The starting design is a 94-residue helical minibinder directed at a peptidase C-terminal archaeal/bacterial domain-containing protein from Psychrobacter sp. FDAARGOS_221. Every structure and binding effect described here is computed rather than measured.

Target sequence: MKPLKQLAALAALMIAMPFAQASVYSEIEDSDAALAGQGFYPSHDEDGTGALAENEEKLTEFVLTRNETYMFTAVCDDDCTDIDLYVYDDNGQLIELDDEDDDFPIVGFTAEYSGSYYAEVTMYECATKYCGYIVRAYKEAQLGY

Starting design: MDIKFMRFIVKKAIRLNKYVDELIEILKSGDEESREKIKKIKERAKIRINQVKFFLRLIERFLSSGDGTDEEYKKLTEARRKMEELIEEWDKIQ

In silico complex, binder last:
Amino acid sequence: MKPLKQLAALAALMIAMPFAQASVYSEIEDSDAALAGQGFYPSHDEDGTGALAENEEKLTEFVLTRNETYMFTAVCDDDCTDIDLYVYDDNGQLIELDDEDDDFPIVGFTAEYSGSYYAEVTMYECATKYCGYIVRAYKEAQLGY
Amino acid sequence: MDIKFMRFIVKKAIRLNKYVDELIEILKSGDEESREKIKKIKERAKIRINQVKFFLRLIERFLSSGDGTDEEYKKLTEARRKMEELIEEWDKIQ
């Protein structure tokens, strides 16, 4: 039996377009599942998204609520092996960071004021000219209200 | 419980604990070379201690779930013990 023609055709269709997009979207789905297990759920309708070259960075604004506890994660595509995450307050003061040598930075904190916070993603290692990323904010579920 | 996520968090926690331990040892040793260097180390340690406190919450939730193996429980317990030690040592410096 020679299934090579069928396997090659199916592989080409599955790889050509959905695989590249699925890499980033598969990673953010895994992030959502992991954080849901800790009682954290997406808190904003919009994420920070884009594509960065090595050593490029991007700030994304998130408006948070005082006394709520948040986690931020960033994910990137298959060509990315090291992406860092920093969170700043509206005075530019660094609140939290994850600059570990991996592709899934995670930070968490309780917001001290209501207003703008800035998540910075830095693309540290990218095997291609550009790597795609998503940064998402999650809020701890509240009980009793 | 996501066992892969728990193992990933333990790995990050071990690296974080090692880094914070080194910062605290520098601050305790009295081998201060300059006021500016010590100030920078203290600022870095303060942020990292807050990160230790947050990871401690995640580890405590994993421990209370009761879902891990004996080996995983041992790793979580040791990471928690070290984090508690680092927070206590930091409080003594302040």
């Amino acid at each position: 039996m020679k299934p090579l023609k069928q396997l090659a055709a199916l592989a080409a269709l599955m790889i050509a377009m959905p695989f590249a997009q699925a890499s980033v979207y598969s990673e953010i789905e895994d992030s959502d599942a992991a954080l849901a297990g800790q009682g954290f759920y997406p808190s904003h309708d919009e994420d920070g998204t884009g594509a960065l070259a090595e050593n490029e960075e991007k700030l994304t604004e998130f408006v948070l609520t005082r006394n709520e506890t948040y986690m931020f994660t960033a994910v990137c595509d298959d060509d990315c092996t090291d992406i860092d995450l920093y969170v700043y307050d509206d005075n530019g003061q660094l609140i939290e960071l994850d600059d570990e040598d991996d592709d899934f930075p995670i930070v968490g904190f309780t917001a001290e004021y209501s207003g703008s916070y800035y998540a910075e993603v830095t693309m540290y290692e990218c095997a291609t000219k550009y790597c795609g990323y998503i940064v998402r904010a999650y809020k701890e579920a509240q009980l009793g209200y | 419980m996501d066992i892969k996520f728990m193992r990933f968090i333990v790995k990050k926690a071990i690296r974080l604990n090692k880094y914070v331990d080194e910062l605290i040892e520098i601050l305790k040793s009295g081998d201060e070379e300059s006021r500016e260097k010590i100030k920078k180390i203290k600022e870095r340690a303060k942020i990292r201690i807050n990160q230790v406190k947050f990871f401690l919450r995640l580890i405590e939730r994993f421990l209370s779930s009761g879902d891990g193996t004996d080996e995983e429980y041992k790793k979580l317990t040791e990471a928690r013990r070290k984090m508690e030690e680092l927070i206590e040592e930091w409080d003594k410096i302040q």

Two binder helices lie across a hydrophobic patch with acidic edges. From helix 1, F5 nestles among target A34, L35, Q38, F104 and I106, while K12 and R15 pair with acidic residues in the target's D98–D102 stretch. From helix 2, F54 covers target M71 and G108, and R57 and R61 form salt bridges with target E140. This design is the first template, the running best against which variants are compared.

## Variant 1

Q51E, F55R and L58Q alter helix 2, where Q51 hydrogen-bonds to the target's L97 backbone, F55 grazes I106, and L58 rests against Q38 and M71. Taken on its own, this set appears to strongly disfavor predicted binding. No reliable pose emerges, perhaps because glutamate faces an acidic surface and glutamine replaces a hydrophobic contact.

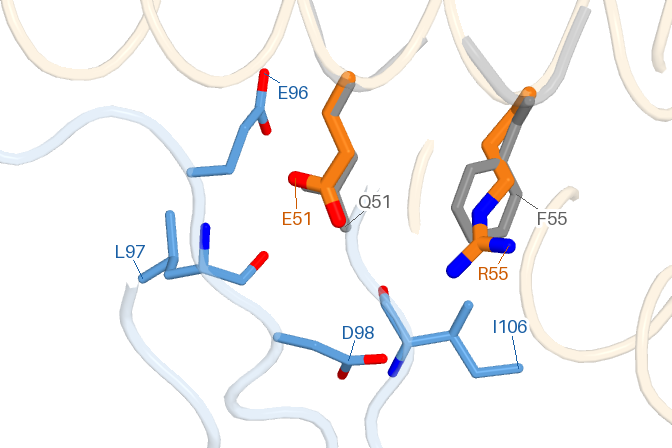
Q51E and F55R overlaid on the template pose near target E96, L97, D98 and I106, with old side chains gray, new ones orange and target residues blue. Each close-up shows one of several predicted models, with close polar atoms joined by dashes; the text follows the consensus of the predictions, so the two can differ.

## Variant 2

I9W enlarges a residue that skims target I106, and F54Y adds a hydroxyl to the ring covering M71 and G108. Following these mutations, the binder is expected to bind far less tightly. Its placement is uncertain; either larger side chain could crowd the interface.

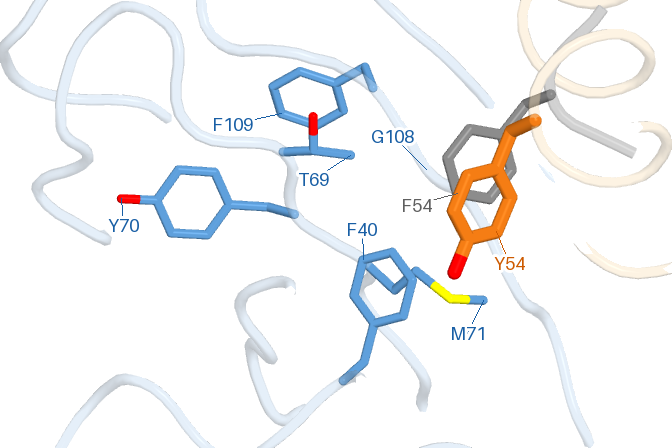
F54Y overlaid on the template pose among target F40, T69, M71 and G108.

## Variant 3

R48P replaces an arginine that contacts target L97 and pairs with D99, while F62N replaces a ring resting on Q38. Due to these mutations, the modelled interaction is severely undermined. No dependable complex results, plausibly because proline distorts helix 2.

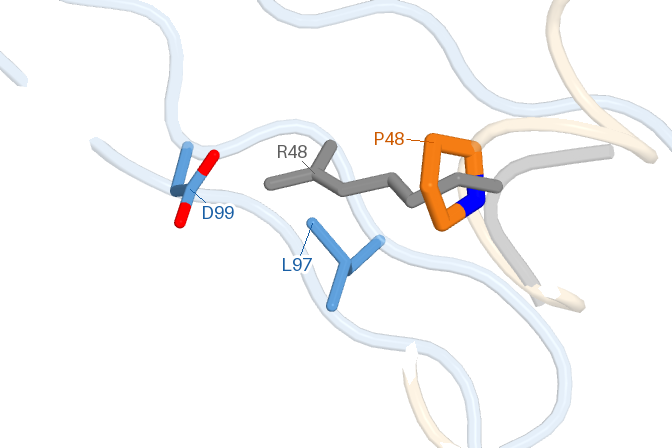
R48P beside target L97 and D99.

## Variant 4

F5N, F54G and L58F change the residues lying against target L35 and F104, M71 and G108, and Q38 and M71, respectively. After these mutations, the binder is predicted to hold on far more loosely than the template. It finds no clear position, probably because both helices lose aromatic packing.

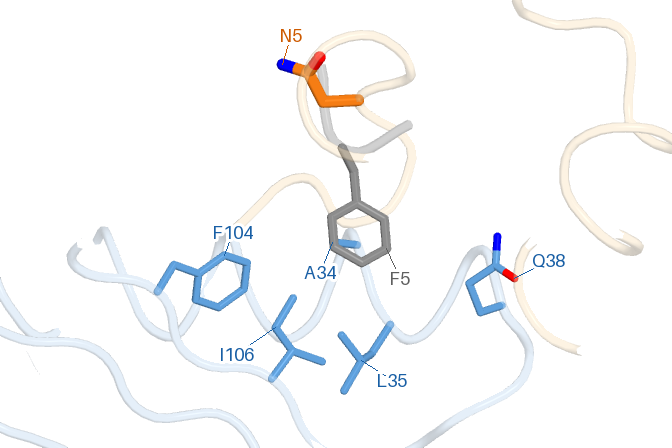
F5N overlaid on the template pose among target A34, L35, Q38, F104 and I106.

## Variant 5

F5I removes the ring between target L35 and F104, and I47D puts a charge where helix 2 touches target L94. Incorporating both is predicted to reduce affinity sharply. The new contacts are unresolved, but isoleucine may fill the ring's space poorly, and aspartate is an unlikely partner for leucine.

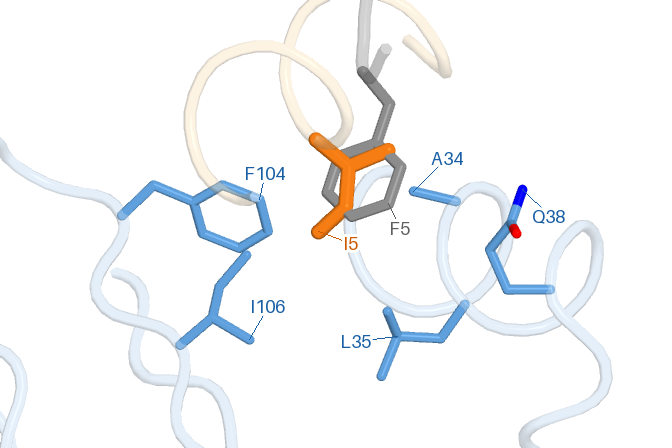
F5I among target A34, L35, Q38, F104 and I106.

## Variant 6

F5T and F8D replace rings that both touch target F104 and I106, while F55M changes a marginal contact with I106. The prediction flags a large affinity loss. No trustworthy pose is found; threonine may be too small, and target D102 may repel the aspartate.

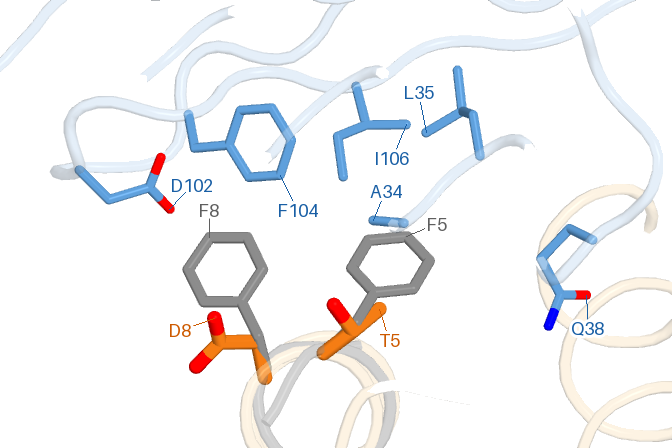
F5T and F8D overlaid on the template pose near target L35, D102, F104 and I106.

## Variant 7

R15L replaces the salt-bridge partner of target E100, and F55W adds bulk near I106. Taken on its own, this pair appears to weigh heavily against binding in the model. The binder cannot be placed reliably, which could reflect the lost positive charge, crowding by tryptophan, or both.

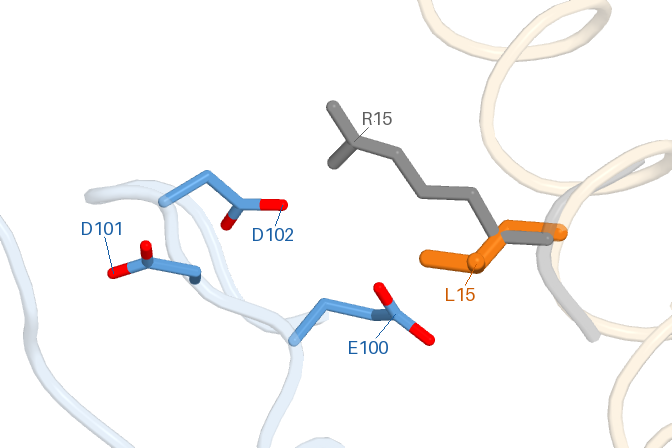
R15L overlaid on the template pose beside target E100, D101 and D102.

## Variant 8

K12R changes a lysine that bridges target D98 and D102, hydrogen-bonds to the F104 backbone and touches I106; F62L shrinks the residue against Q38. Following these mutations, the binder is predicted to bind much less tightly. Its orientation is unresolved. Arginine keeps the charge, but its broad end may not fit where lysine's compact amine does.

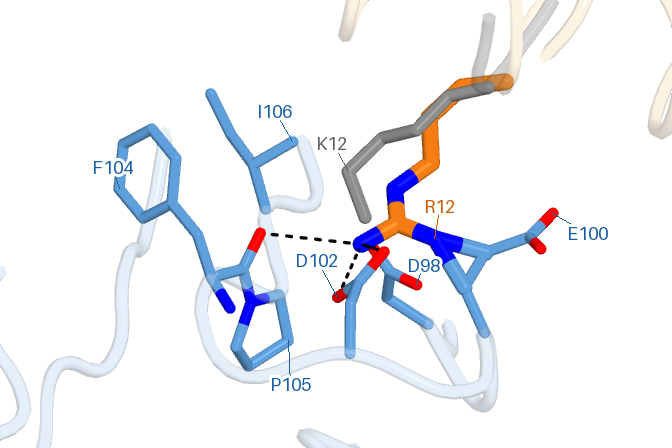
K12R among target D98, D102, F104 and I106.

## Variant 9

F5H and F8L alter the rings against target F104 and I106, and R61M replaces an arginine linked to E140 and the Q38 backbone. Due to this combination, the computed interaction is greatly weakened. No convincing pose remains, possibly because histidine is too polar for its site and methionine cannot form a salt bridge.

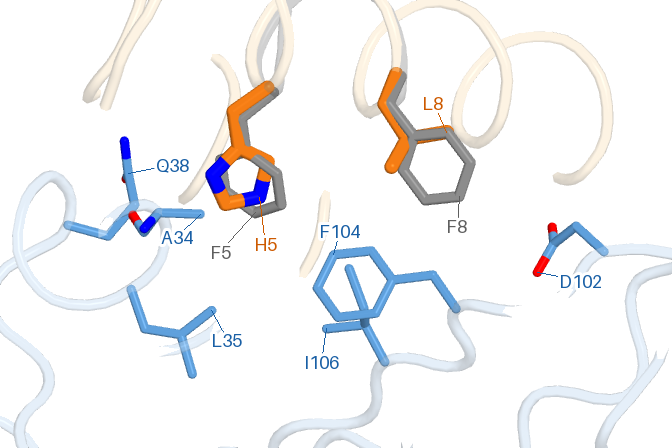
F5H and F8L overlaid on the template pose near target L35, D102, F104 and I106.

## Variant 10

L58V and F62A shorten residues that lean on target Q38, with L58 also reaching M71. After this trimming, the binder is expected to hold the target much more loosely than the template does. The interface is poorly defined, suggesting that this end of helix 2 needs more hydrophobic bulk.

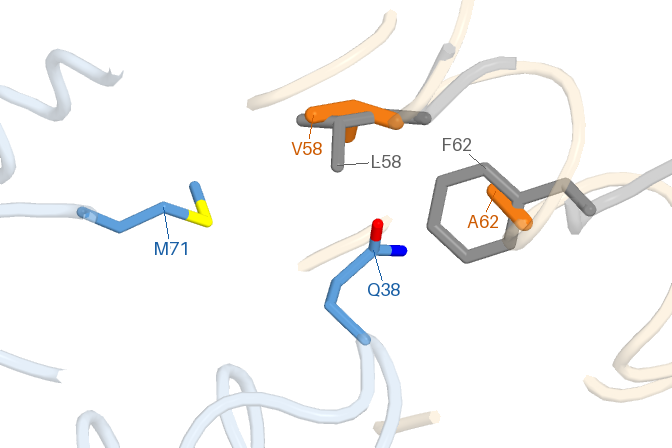
L58V and F62A beside target Q38 and M71.

## Variant 11

I47K introduces a charge against target L94, and F55V shrinks the ring that brushes I106. Incorporating the pair is expected to cut affinity steeply. No secure placement follows. Lysine may suit the hydrophobic contact poorly, or F55 may support the binder's own fold.

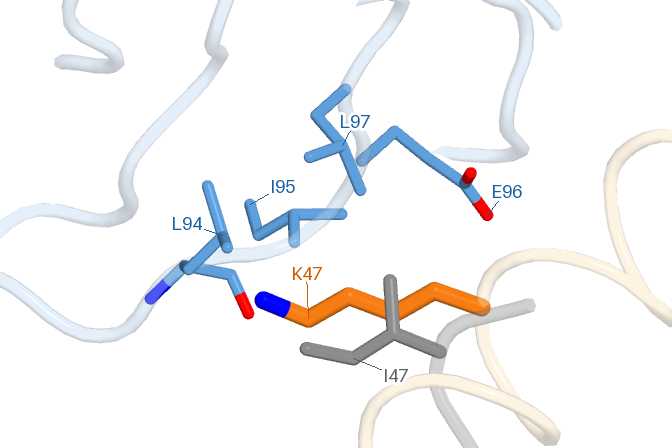
I47K overlaid on the template pose beside target L94, I95, E96 and L97.

## Variant 12

L16V changes a residue just within reach of target E100, and L58Q makes the contact with Q38 and M71 polar. These mutations are flagged for a large predicted affinity loss. The pose is again uncertain. Sharing L58Q with variant 1 casts suspicion on that mutation, although neither variant isolates it.

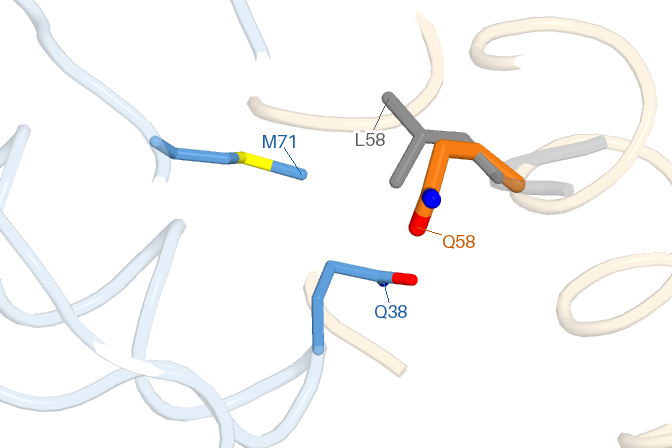
L58Q beside target Q38 and M71.

## Variant 13

D2N neutralizes a loop residue that grazes target A34, and R15K changes the partner of E100. Taken on its own, this pair appears to favor predicted binding, and the variant replaces the starting design as the template.

Binder K15 still lies against target E100 but now forms its salt bridge with D101. N2 lightly touches target A33 and A34, and F54 gains contact with target F40. The new pairing may help, as may removing a negative charge near an acidic target; the two cannot be separated.

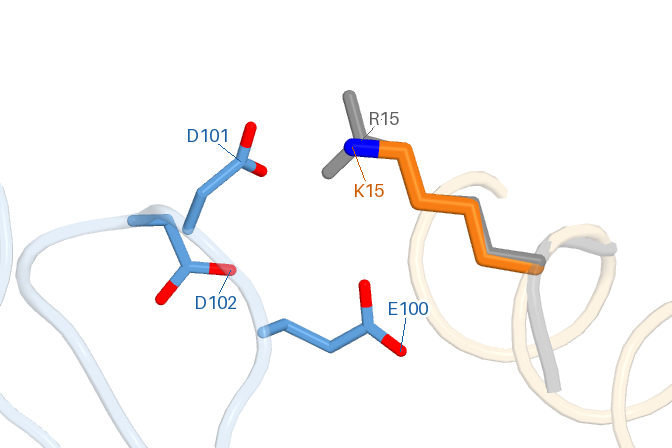
R15K beside target E100, D101 and D102.

## Variant 14

F5W enlarges the ring among target A34, L35, F104 and I106. I47E alters the contact with target L94 and E96, and R48K replaces an arginine now hydrogen-bonded to the L97 backbone. Following these mutations, the binder is expected to bind far more weakly than the new template. No credible pose results; tryptophan may overfill its site, and E96 may repel glutamate.

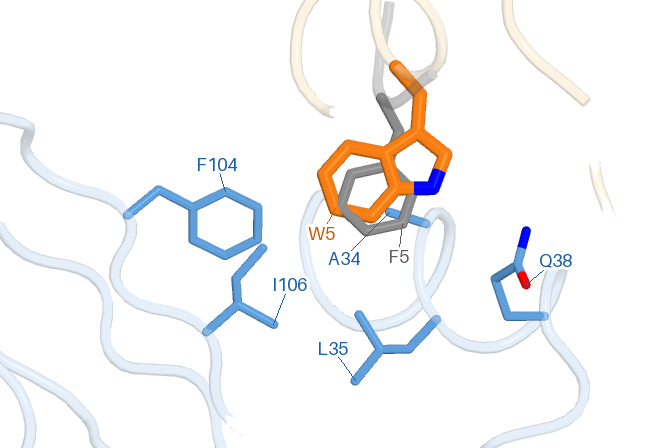
F5W overlaid on the template pose among target A34, L35, Q38, F104 and I106.

## Variant 15

F5L replaces the ring against target L35 and F104, K12R changes the bridge between D98 and D102, and N50G removes a faint contact with E96. Due to these mutations, the predicted interaction is badly undermined. The contacts are undetermined, but earlier results also suggest shape constraints at binder positions 5 and 12, and glycine may loosen helix 2.

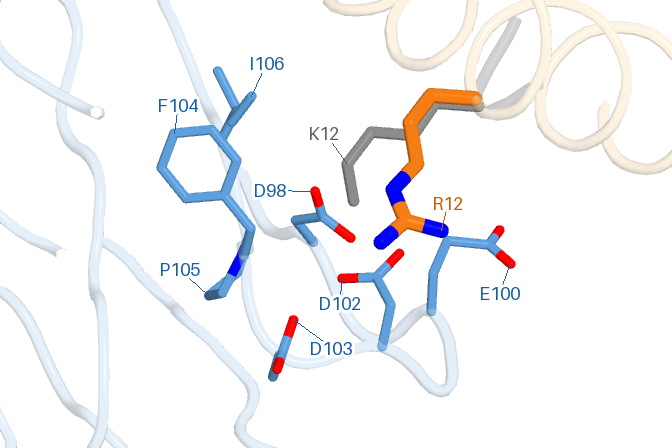
K12R overlaid on the template pose among target D98, D102, F104 and I106.

## Variant 16

F54Q replaces the ring spanning target F40, T69, M71 and G108, while L58F enlarges the residue against Q38 and M71. After both mutations, the binder's modelled hold is far looser than the template's. No clear pose appears. As in variant 4, a ring at position 58 seems unable to make up for losing F54.

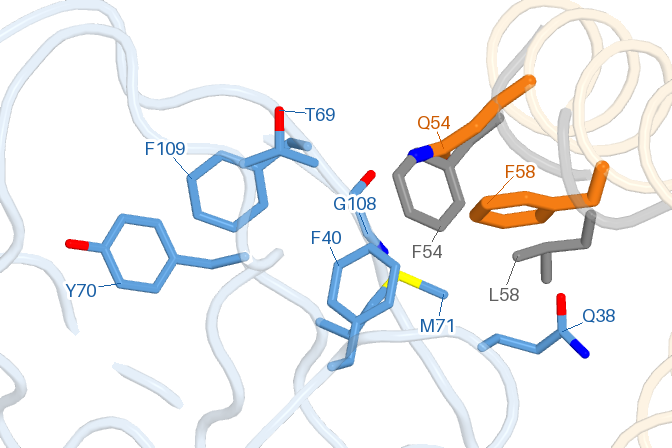
F54Q and L58F near target Q38, F40, T69, M71 and G108.

## Variant 17

F8I replaces a ring touching target D102, F104 and I106. Q51H changes a residue now hydrogen-bonded to the target's I106 backbone, and E72D lies in helix 3, without lasting target contact. Incorporating all three is predicted to boost affinity, and the variant becomes the template.

Binder H51 lies against target E96, hydrogen-bonds to it through backbone and side chain, and also bonds to the L97 backbone. I8 retains only target F104, and D72 stays clear of the interface. F5 regains target Q38, while L58 loses its packing against M71, and R61 against Q38. The histidine's bonds along the strand are the likeliest benefit, although no variant isolates Q51H.

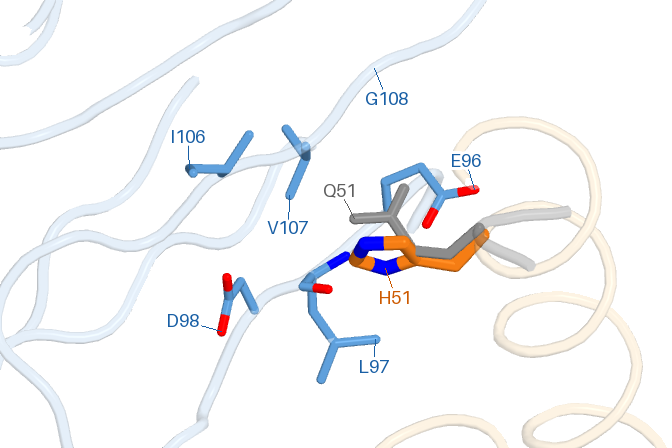
Q51H near target E96, L97, D98 and I106.

## Final design

Variant 17 is the best overall. It carries D2N, F8I, R15K, Q51H and E72D, and is predicted to bind far better than the starting design, with a confidently modelled interface.

Final sequence: MNIKFMRIIVKKAIKLNKYVDELIEILKSGDEESREKIKKIKERAKIRINHVKFFLRLIERFLSSGDGTDEDYKKLTEARRKMEELIEEWDKIQ

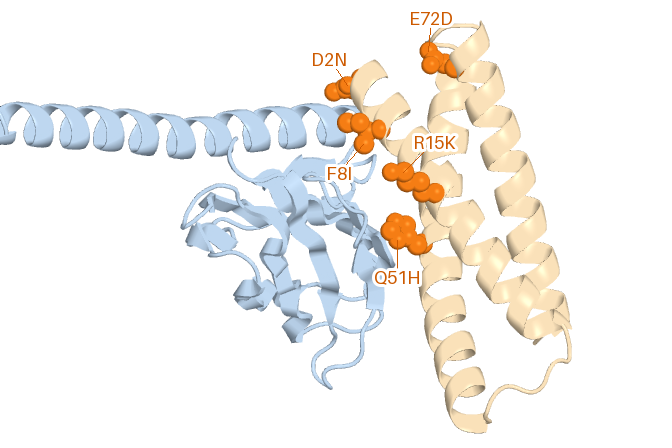
The final complex, with the target pale blue, the binder pale orange and side chains that differ from the start as orange spheres.

## What the target favors

Because every variant combines mutations, preferences at single positions are inferences. The predictions favor two phenylalanine anchors on the binder: F5 between the target's A34–Q38 helix and F104 and I106, and F54 on the sheet around M71 and G108. Hydrophobic I47, L58 and F62 flank them, while position 8 accepts isoleucine.

The acidic rim favors positive side chains: binder K12 between target D98 and D102, K15 near E100, and R57 and R61 at E140. Binder R48 and H51 supply hydrogen bonds along the target strand at E96 and L97.

The predictions argue against replacing either anchor or K12, adding acidic residues at positions 8, 47 or 51, shrinking the hydrophobic flank or making it polar, and placing proline or glycine in helix 2. They also favor keeping F55, although its slight target contact does not explain why.